Q: What is the target, and where does the binder sit?

A: It is a KaiC-like domain-containing protein from Thermofilum, possibly just one domain of it. The site combines a strand, nearby helices and an aromatic loop. All structures and binding effects here are computed predictions, not measurements.

Q: Here is the target: MSDLVDLLRGGFALEVSGRTGTGRRVYVFSLLSKLVKEGSNTVYMDYASTFWRASKLSRKESFLDKVVFTMPTAVDDAFQLLAGKHDFVVLDSIPRFFMRFGKTYREKWGIVASLLALGLRFAREGGGLIAINYASRGRSFGENIFASYFTHRVTLEEDSEGVRAKLIYPFEEELTYVRF

And the starting 66-residue minibinder: MEIILLNDENPLLTREEAFEVLKKHYPDAKSLEDIFDIIESQGKKAQPVMKREGDEFKLYFVIRKA

In silico complex, binder last:
């Protein structure tokens, strides 16, 4: 078993997926607390109202003081955050962003795909994107379209003994998971 | 719905910077968590919202029913 932090080097575009109640945000905050160092610039795109409960989801409160939480109300403003000079960007979450913008489902798919394409470019330029997604029965929301935009994909799954974190791309490996 | 202007030029405030503005509206609060407790006791929730108005970006703290 590996710690995901050891597998992330330089830029990355990471999907963290799972069902409601698997603790995706707890896992992401744990990961961020290990990745963020003094002087790091982190933007949390918050479409899930995580701002007000973030300290309840993280054991390391001091790193949260330096995180920027914001909810862009226009697509172009969200795109600019990935074009900016940030060390880390979190998208919370792919389904929430999908539902917020676009007049048709075709437009919604295109908007999210465009954001994730910018996220992959951000990763290629040395940035770290973490995108939170919904997953059920081994498939994440929109993976037929979105999976190719991630350098790493992790899923959280429940079993009889708790919640497990599994790397599913670029290779399959059971990770050290966060107990709830 | 209540809206507090956090910044009229920079929509990218850290939690610490947002607290310094919000403290003016909650002068007895020692932390964001104190502010959140007050808001929650009223059956509400809140978040910072980035909005483009013309050529300017503004950051609002939006408080609404939970």
């Amino acid at each position: 078993m590996s710690d995901l932090v050891d597998l992330l080097r330089g830029g990355f575009a990471l999907e963290v997926s799972g069902r409601t109640g698997t603790g995706r945000r707890v896992y992401v905050f744990s990961l961020l607390s290990k990745l963020v160092k003094e002087g790091s610039n982190t933007v949390y795109m918050d479409y899930a109202s995580t701002f007000w409960r973030a300290s309840k989801l993280s054991r390391k409160e001091s790193f949260l003081d330096k995180v920027v939480f914001t909810m862009p109300t226009a697509v172009d403003d969200a795109f600019q955050l990935l074009a900016g000079k940030h060390d880390f960007v979190v998208l919370d979450s792919i389904p929430r962003f999908f539902m917020r913008f676009g007049k048709t489902y075709r437009e919604k798919w295109g908007i999210v795909a465009s954001l994730l394409a910018l996220g992959l470019r951000f990763a290629r330029e040395g940035g770290g994107l973490i995108a939170i997604n919904y997953a059920s029965r081994g498939r994440s929301f929109g993976e037929n379209i979105f999976a190719s935009y991630f350098t790493h994909r992790v899923t959280l799954e429940e079993d009889s003994e708790g919640v497990r974190a599994k790397l599913i791309y670029p290779f399959e490996e059971e990770l050290t998971y966060v107990r709830f | 719905m209540e809206i507090i202007l956090l910044n009229d030029e920079n929509p990218l405030l850290t939690r610490e910077e947002a607290f310094e503005v919000l403290k003016k509206h909650y002068p007895d609060a020692k932390s964001l968590e104190d502010i959140f407790d007050i808001i929650e006791s009223q059956g509400k929730k809140a978040q910072p919202v980035m909005k483009r108005e013309g050529d300017e970006f503004k950051l609002y703290f939006v408080i609404r029913k939970a």

How do they meet?

A: The binder's second strand pairs with the target backbone at M71 and T73. Its first helix lies by target D65 and F69, and its second covers target F51 and W52.

Q: What happens with A18Q, in the first helix, and E56K, in the third strand?

A: The calculation favors this variant. Binder A18 has no steady contact, whereas the longer glutamine hydrogen-bonds to the backbone of target F69. Binder position 56 makes no lasting contact either way. The new bond is a plausible cause, though the replacements are not separated. Both carry forward.

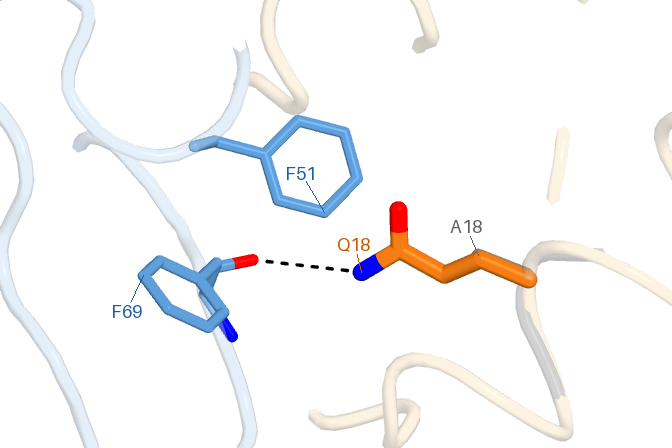
A18Q beside target F51 and F69, with the old side chain gray, the new one orange and target residues blue. The close-ups each come from a single predicted structure, whose polar contacts are dashed; the text counts only contacts that most of the models share.

Q: And P48F with V49R, in the second strand?

A: They are strongly disfavored. Binder P48 rests against target F51 and F69; phenylalanine keeps F51 and the backbone bond to target M71 but loses F69. Arginine at 49 retains valine's contact with M71 and adds target T73, but brings its positive charge near target R100. Poorer fit and repulsion may both contribute.

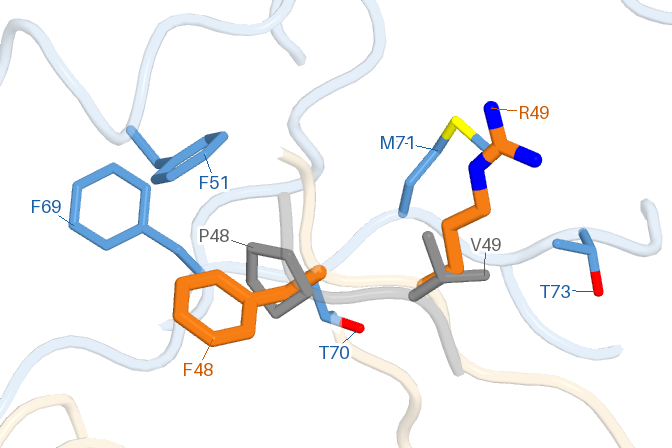
P48F and V49R with target F51, F69, M71 and T73.

Q: How about F57V, in the third strand, with A66K at the C-terminus?

A: This pair is strongly favored and joins the best design so far. Valine touches target D77 just as phenylalanine does, and binder M50 now reaches D77 too. Binder K66 lies against target W52, where alanine has no steady contact. The smaller valine may let the strands settle, while lysine's long chain suits an aromatic face.

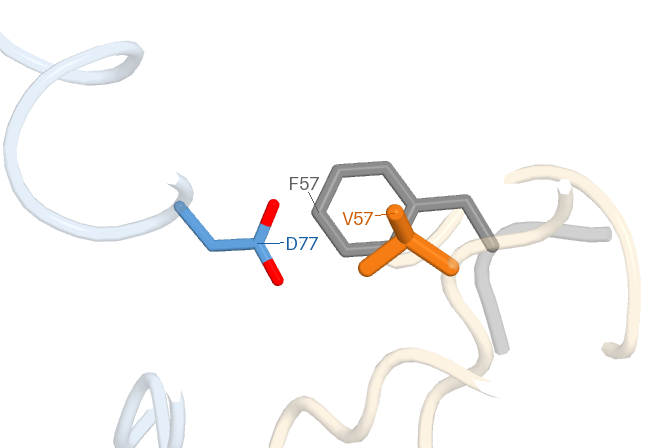
F57V next to target D77.

Q: What of L13D, in the loop before the first helix, with E40D in the second helix?

A: The calculation strongly disfavors them. Binder L13 only grazes target V67, V68 and F69, and aspartate grazes V68 alone. Shortening binder E40 leaves little contact with target W52, and binder R15 loses its salt bridge to target D65. Charge may be unwelcome beside that hydrophobic strand, but either replacement could be responsible.

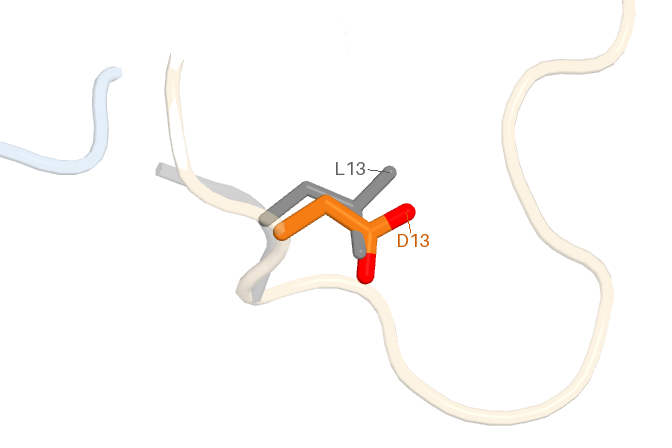
L13D, with no target residue near enough to draw.

Q: Suppose L13A comes with K51D, in the second strand?

A: That is also strongly disfavored. Binder D51 gains a hydrogen bond to target T73, which lysine only brushes. But alanine at 13 skims only target V68, and neighboring binder T14 loses its hold on target D65 and K66. Leucine may help shape this loop.

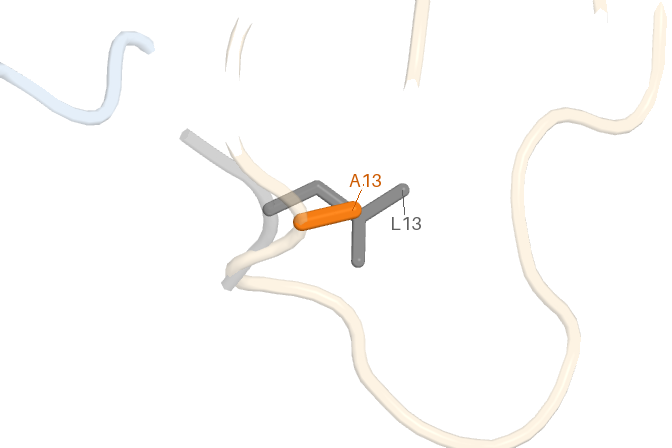
L13A, with no target residue within drawing range.

Q: And L13D together with E40Y?

A: It is heavily disfavored, and the model cannot place the binder reliably. The light contacts of binder L13, and those of E40 with target W52, therefore have no trustworthy counterparts to compare.

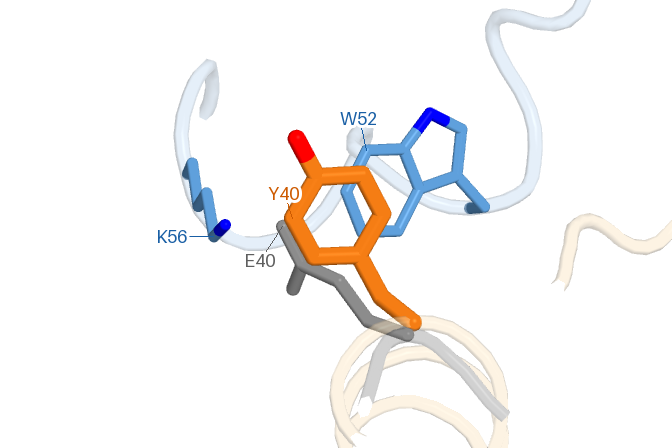
E40Y near target W52 and K56, with the variant laid onto the earlier design's pose.

Q: What about F36Y, in the second helix, and M50F, in the second strand?

A: The calculation strongly disfavors these, again without a dependable binding position. Binder F36 normally covers target F51 and W52, while M50 fits among target T70, P72, D77 and L81. A rigid ring may not fit where flexible methionine does, although the added hydroxyl at 36 could also matter.

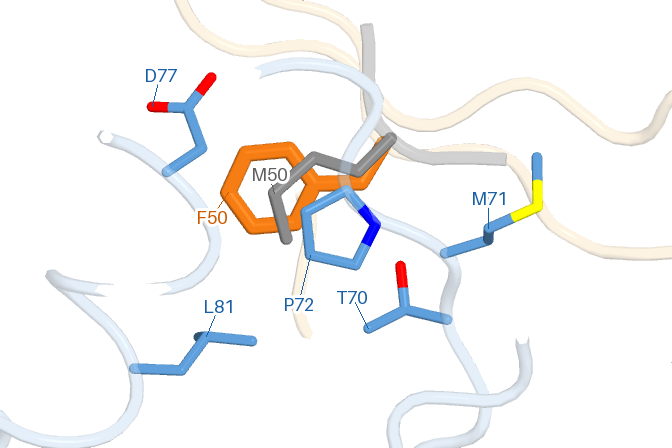
M50F among target T70, M71, P72, D77 and L81.

Q: How do L13M and Q18Y fare?

A: They are disfavored by a wide margin. Methionine keeps leucine's glancing contacts, and tyrosine, like glutamine, touches target F51 and bonds to the backbone of target F69. Elsewhere, binder R15 trades its salt bridge with target D65 for a bond to the target F51 backbone, and binder E33 loses packing with target S55. These shifts do not clearly explain so large a drop.

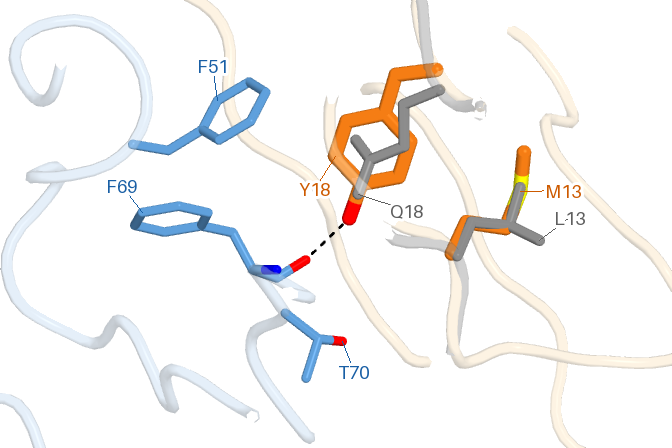
Q18Y and L13M with target F51, F69 and T70.

Q: What does P11F, in the early loop, do with E40K?

A: The result is strongly disfavored. Phenylalanine adds only a faint touch of target L81 to proline's slight contact with target T70, and binder L12 loses L81. Lysine at 40 still lies against target W52 but puts a positive charge near target K56. Loop crowding and repulsion are both plausible.

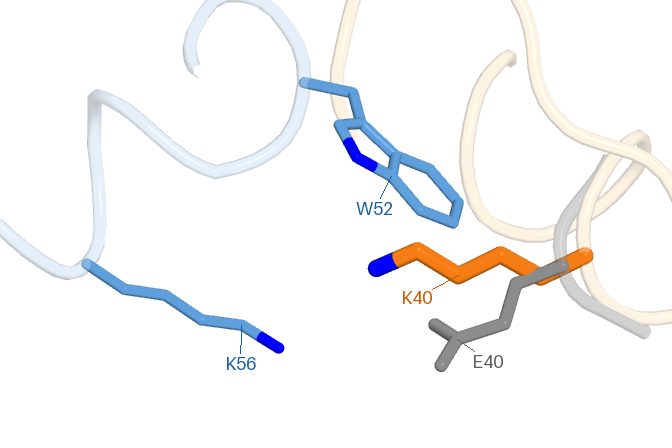
E40K beside target W52 and K56.

Q: And E40D with K45R, in the second strand?

A: The calculation is essentially indifferent, so the best design so far stays. Aspartate keeps glutamate's contact with target W52, and binder R45 reaches that ring where lysine has no steady contact. E40D thus seems tolerable, casting suspicion on L13D in their earlier pairing, unless arginine compensates here.

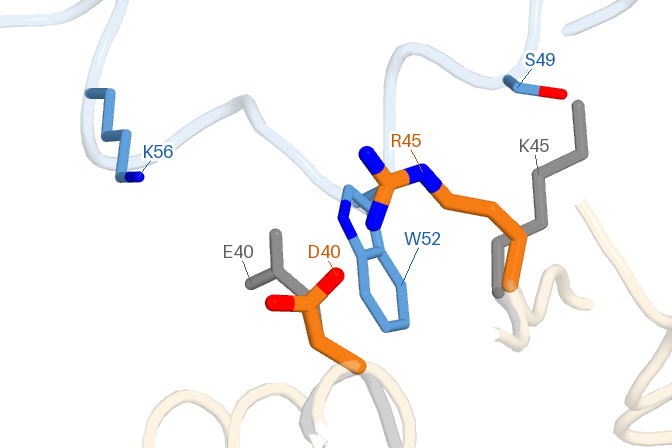
E40D and K45R with target S49, W52 and K56.

Q: What follows from R15F, in the first helix, plus F36Y?

A: This variant is strongly disfavored. Binder R15 forms a salt bridge to target D65 and backbone bonds to target D65 and V67. Phenylalanine loses these and leans toward target A54, S55 and S58, while binder T14 and E16 lose their bonds to the D65 backbone. Tyrosine at 36 keeps target F51 and W52 and adds S55. The new packing apparently cannot replace the polar network.

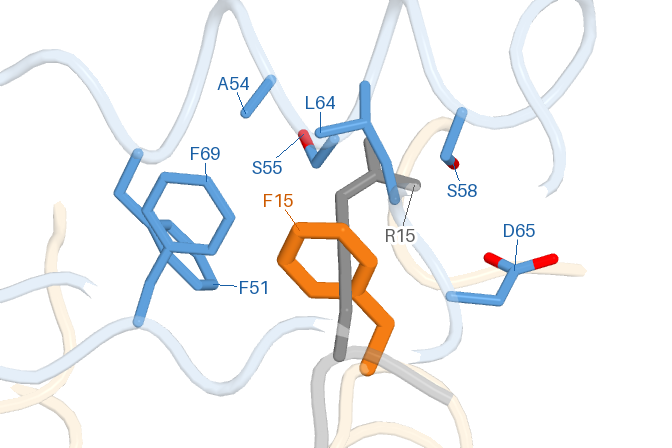
R15F with target F51, A54, S55, S58, L64, D65 and F69.

Q: How about M50D and R52Y, both in the second strand?

A: The calculation strongly disfavors them. Aspartate bonds to target T70, but gives up methionine's backbone pairing with target M71 and T73 and sits near the like-charged target D77. Tyrosine contacts target D77, Q80 and L81 but forfeits arginine's salt bridge to D77. Strand pairing and charge matching probably both suffer.

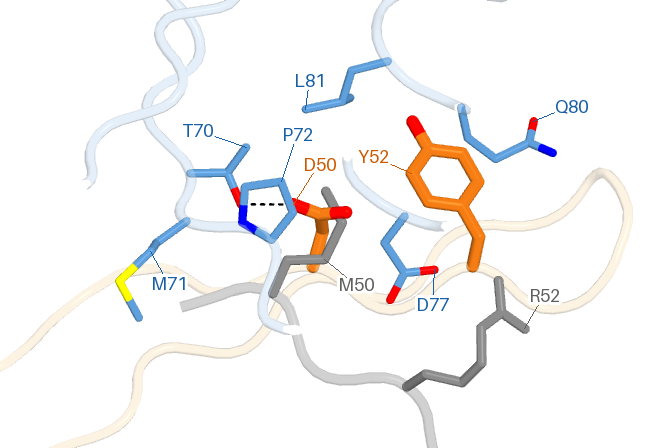
M50D and R52Y with target T70, M71, P72, D77, Q80 and L81.

Q: And R15H with K66Y?

A: They too are strongly disfavored. Histidine touches target F51, S55 and F69 but loses arginine's bonds to target D65 and V67, and binder T14 and E16 again release the D65 backbone. Tyrosine at the binder's C-terminus loses lysine's contact with target W52. The echo of R15F suggests that rings suit position 15 poorly.

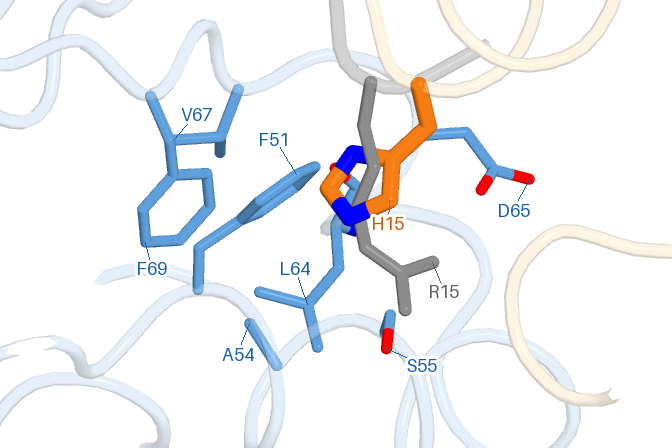
R15H with target F51, S55, L64, D65, V67 and F69.

Q: What if K56E and V57F restore the binder's original residues there?

A: The reversal is strongly disfavored. Binder position 56 still has no steady contact and 57 still touches target D77, but binder M50 loses target L81. Since binder K66 remains, it cannot sustain the earlier gain alone. Position 56, 57 or both evidently matter, though the contacts say little about why.

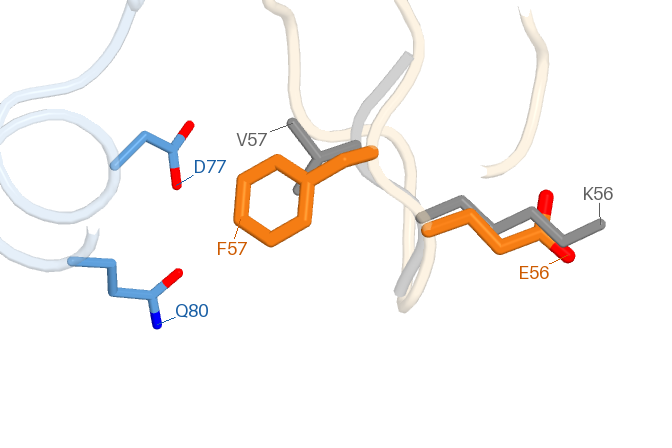
V57F and K56E near target D77 and Q80.

Q: What about P11G with Q47L, in the second strand?

A: The calculation favors this pair, and both are kept. Glycine makes a backbone hydrogen bond to target T70, which proline only brushes; its flexibility and free backbone NH may help. Leucine exchanges glutamine's contacts with target D46 and M71 for packing against target S49. Binder K45 now bonds to S49 and binder E40 pairs with target K56, although binder R15 loses its salt bridge. Neither replacement can take sole credit.

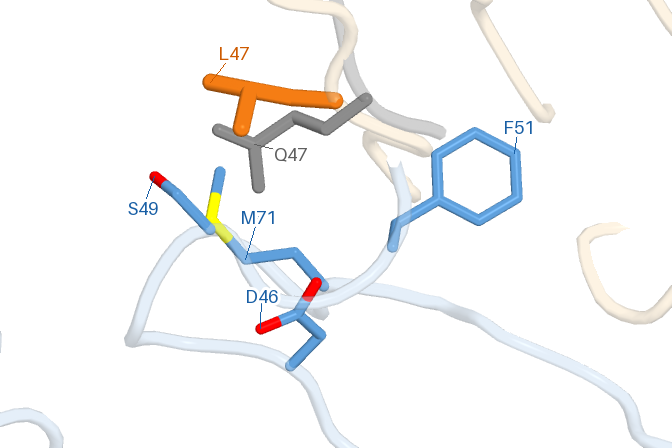
Q47L with target D46, S49, F51 and M71.

Q: Which design is best overall?

A: That last variant, carrying P11G, A18Q, Q47L, E56K, F57V and A66K. It is strongly favored over the start, with a confidently predicted interface.

Its sequence is: MEIILLNDENGLLTREEQFEVLKKHYPDAKSLEDIFDIIESQGKKALPVMKREGDKVKLYFVIRKK

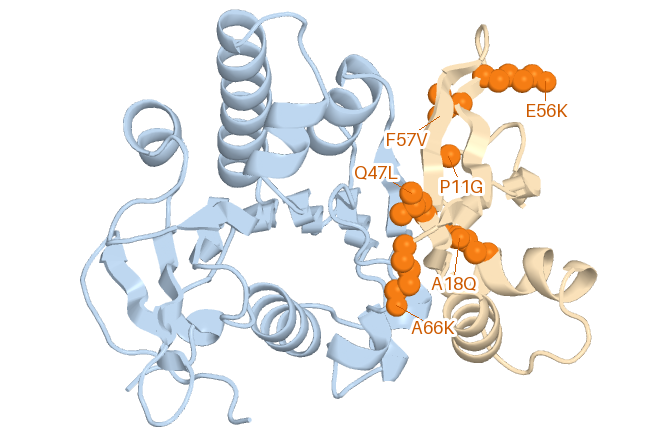
The final complex, with the target pale blue, the binder pale orange and side chains that differ from the start as orange spheres.

Q: So what does this target want from a binder?

A: The predictions favor a strand paired with target M71 and T73, with compact P48 and flexible M50 on the binder, plus R52 to meet target D77. Target F51 and W52 take hydrophobic cover from binder L32 and F36 and the long chains of K45 and K66. An acid at binder 40 complements target K56.

Along target D65 to T70, the predictions favor backbone hydrogen bonds from binder G11, T14, R15 and E16, plus a polar Q18, with L12 against target V68 and L81. They also favor keeping binder L13, and V57 alongside K56.

Because replacements come in pairs, individual roles remain inferences. Still, the predictions argue against rings at binder 15, 48 or 50, against like charges near target K56, D77 or R100, and against gaining side-chain contacts at the cost of backbone pairing.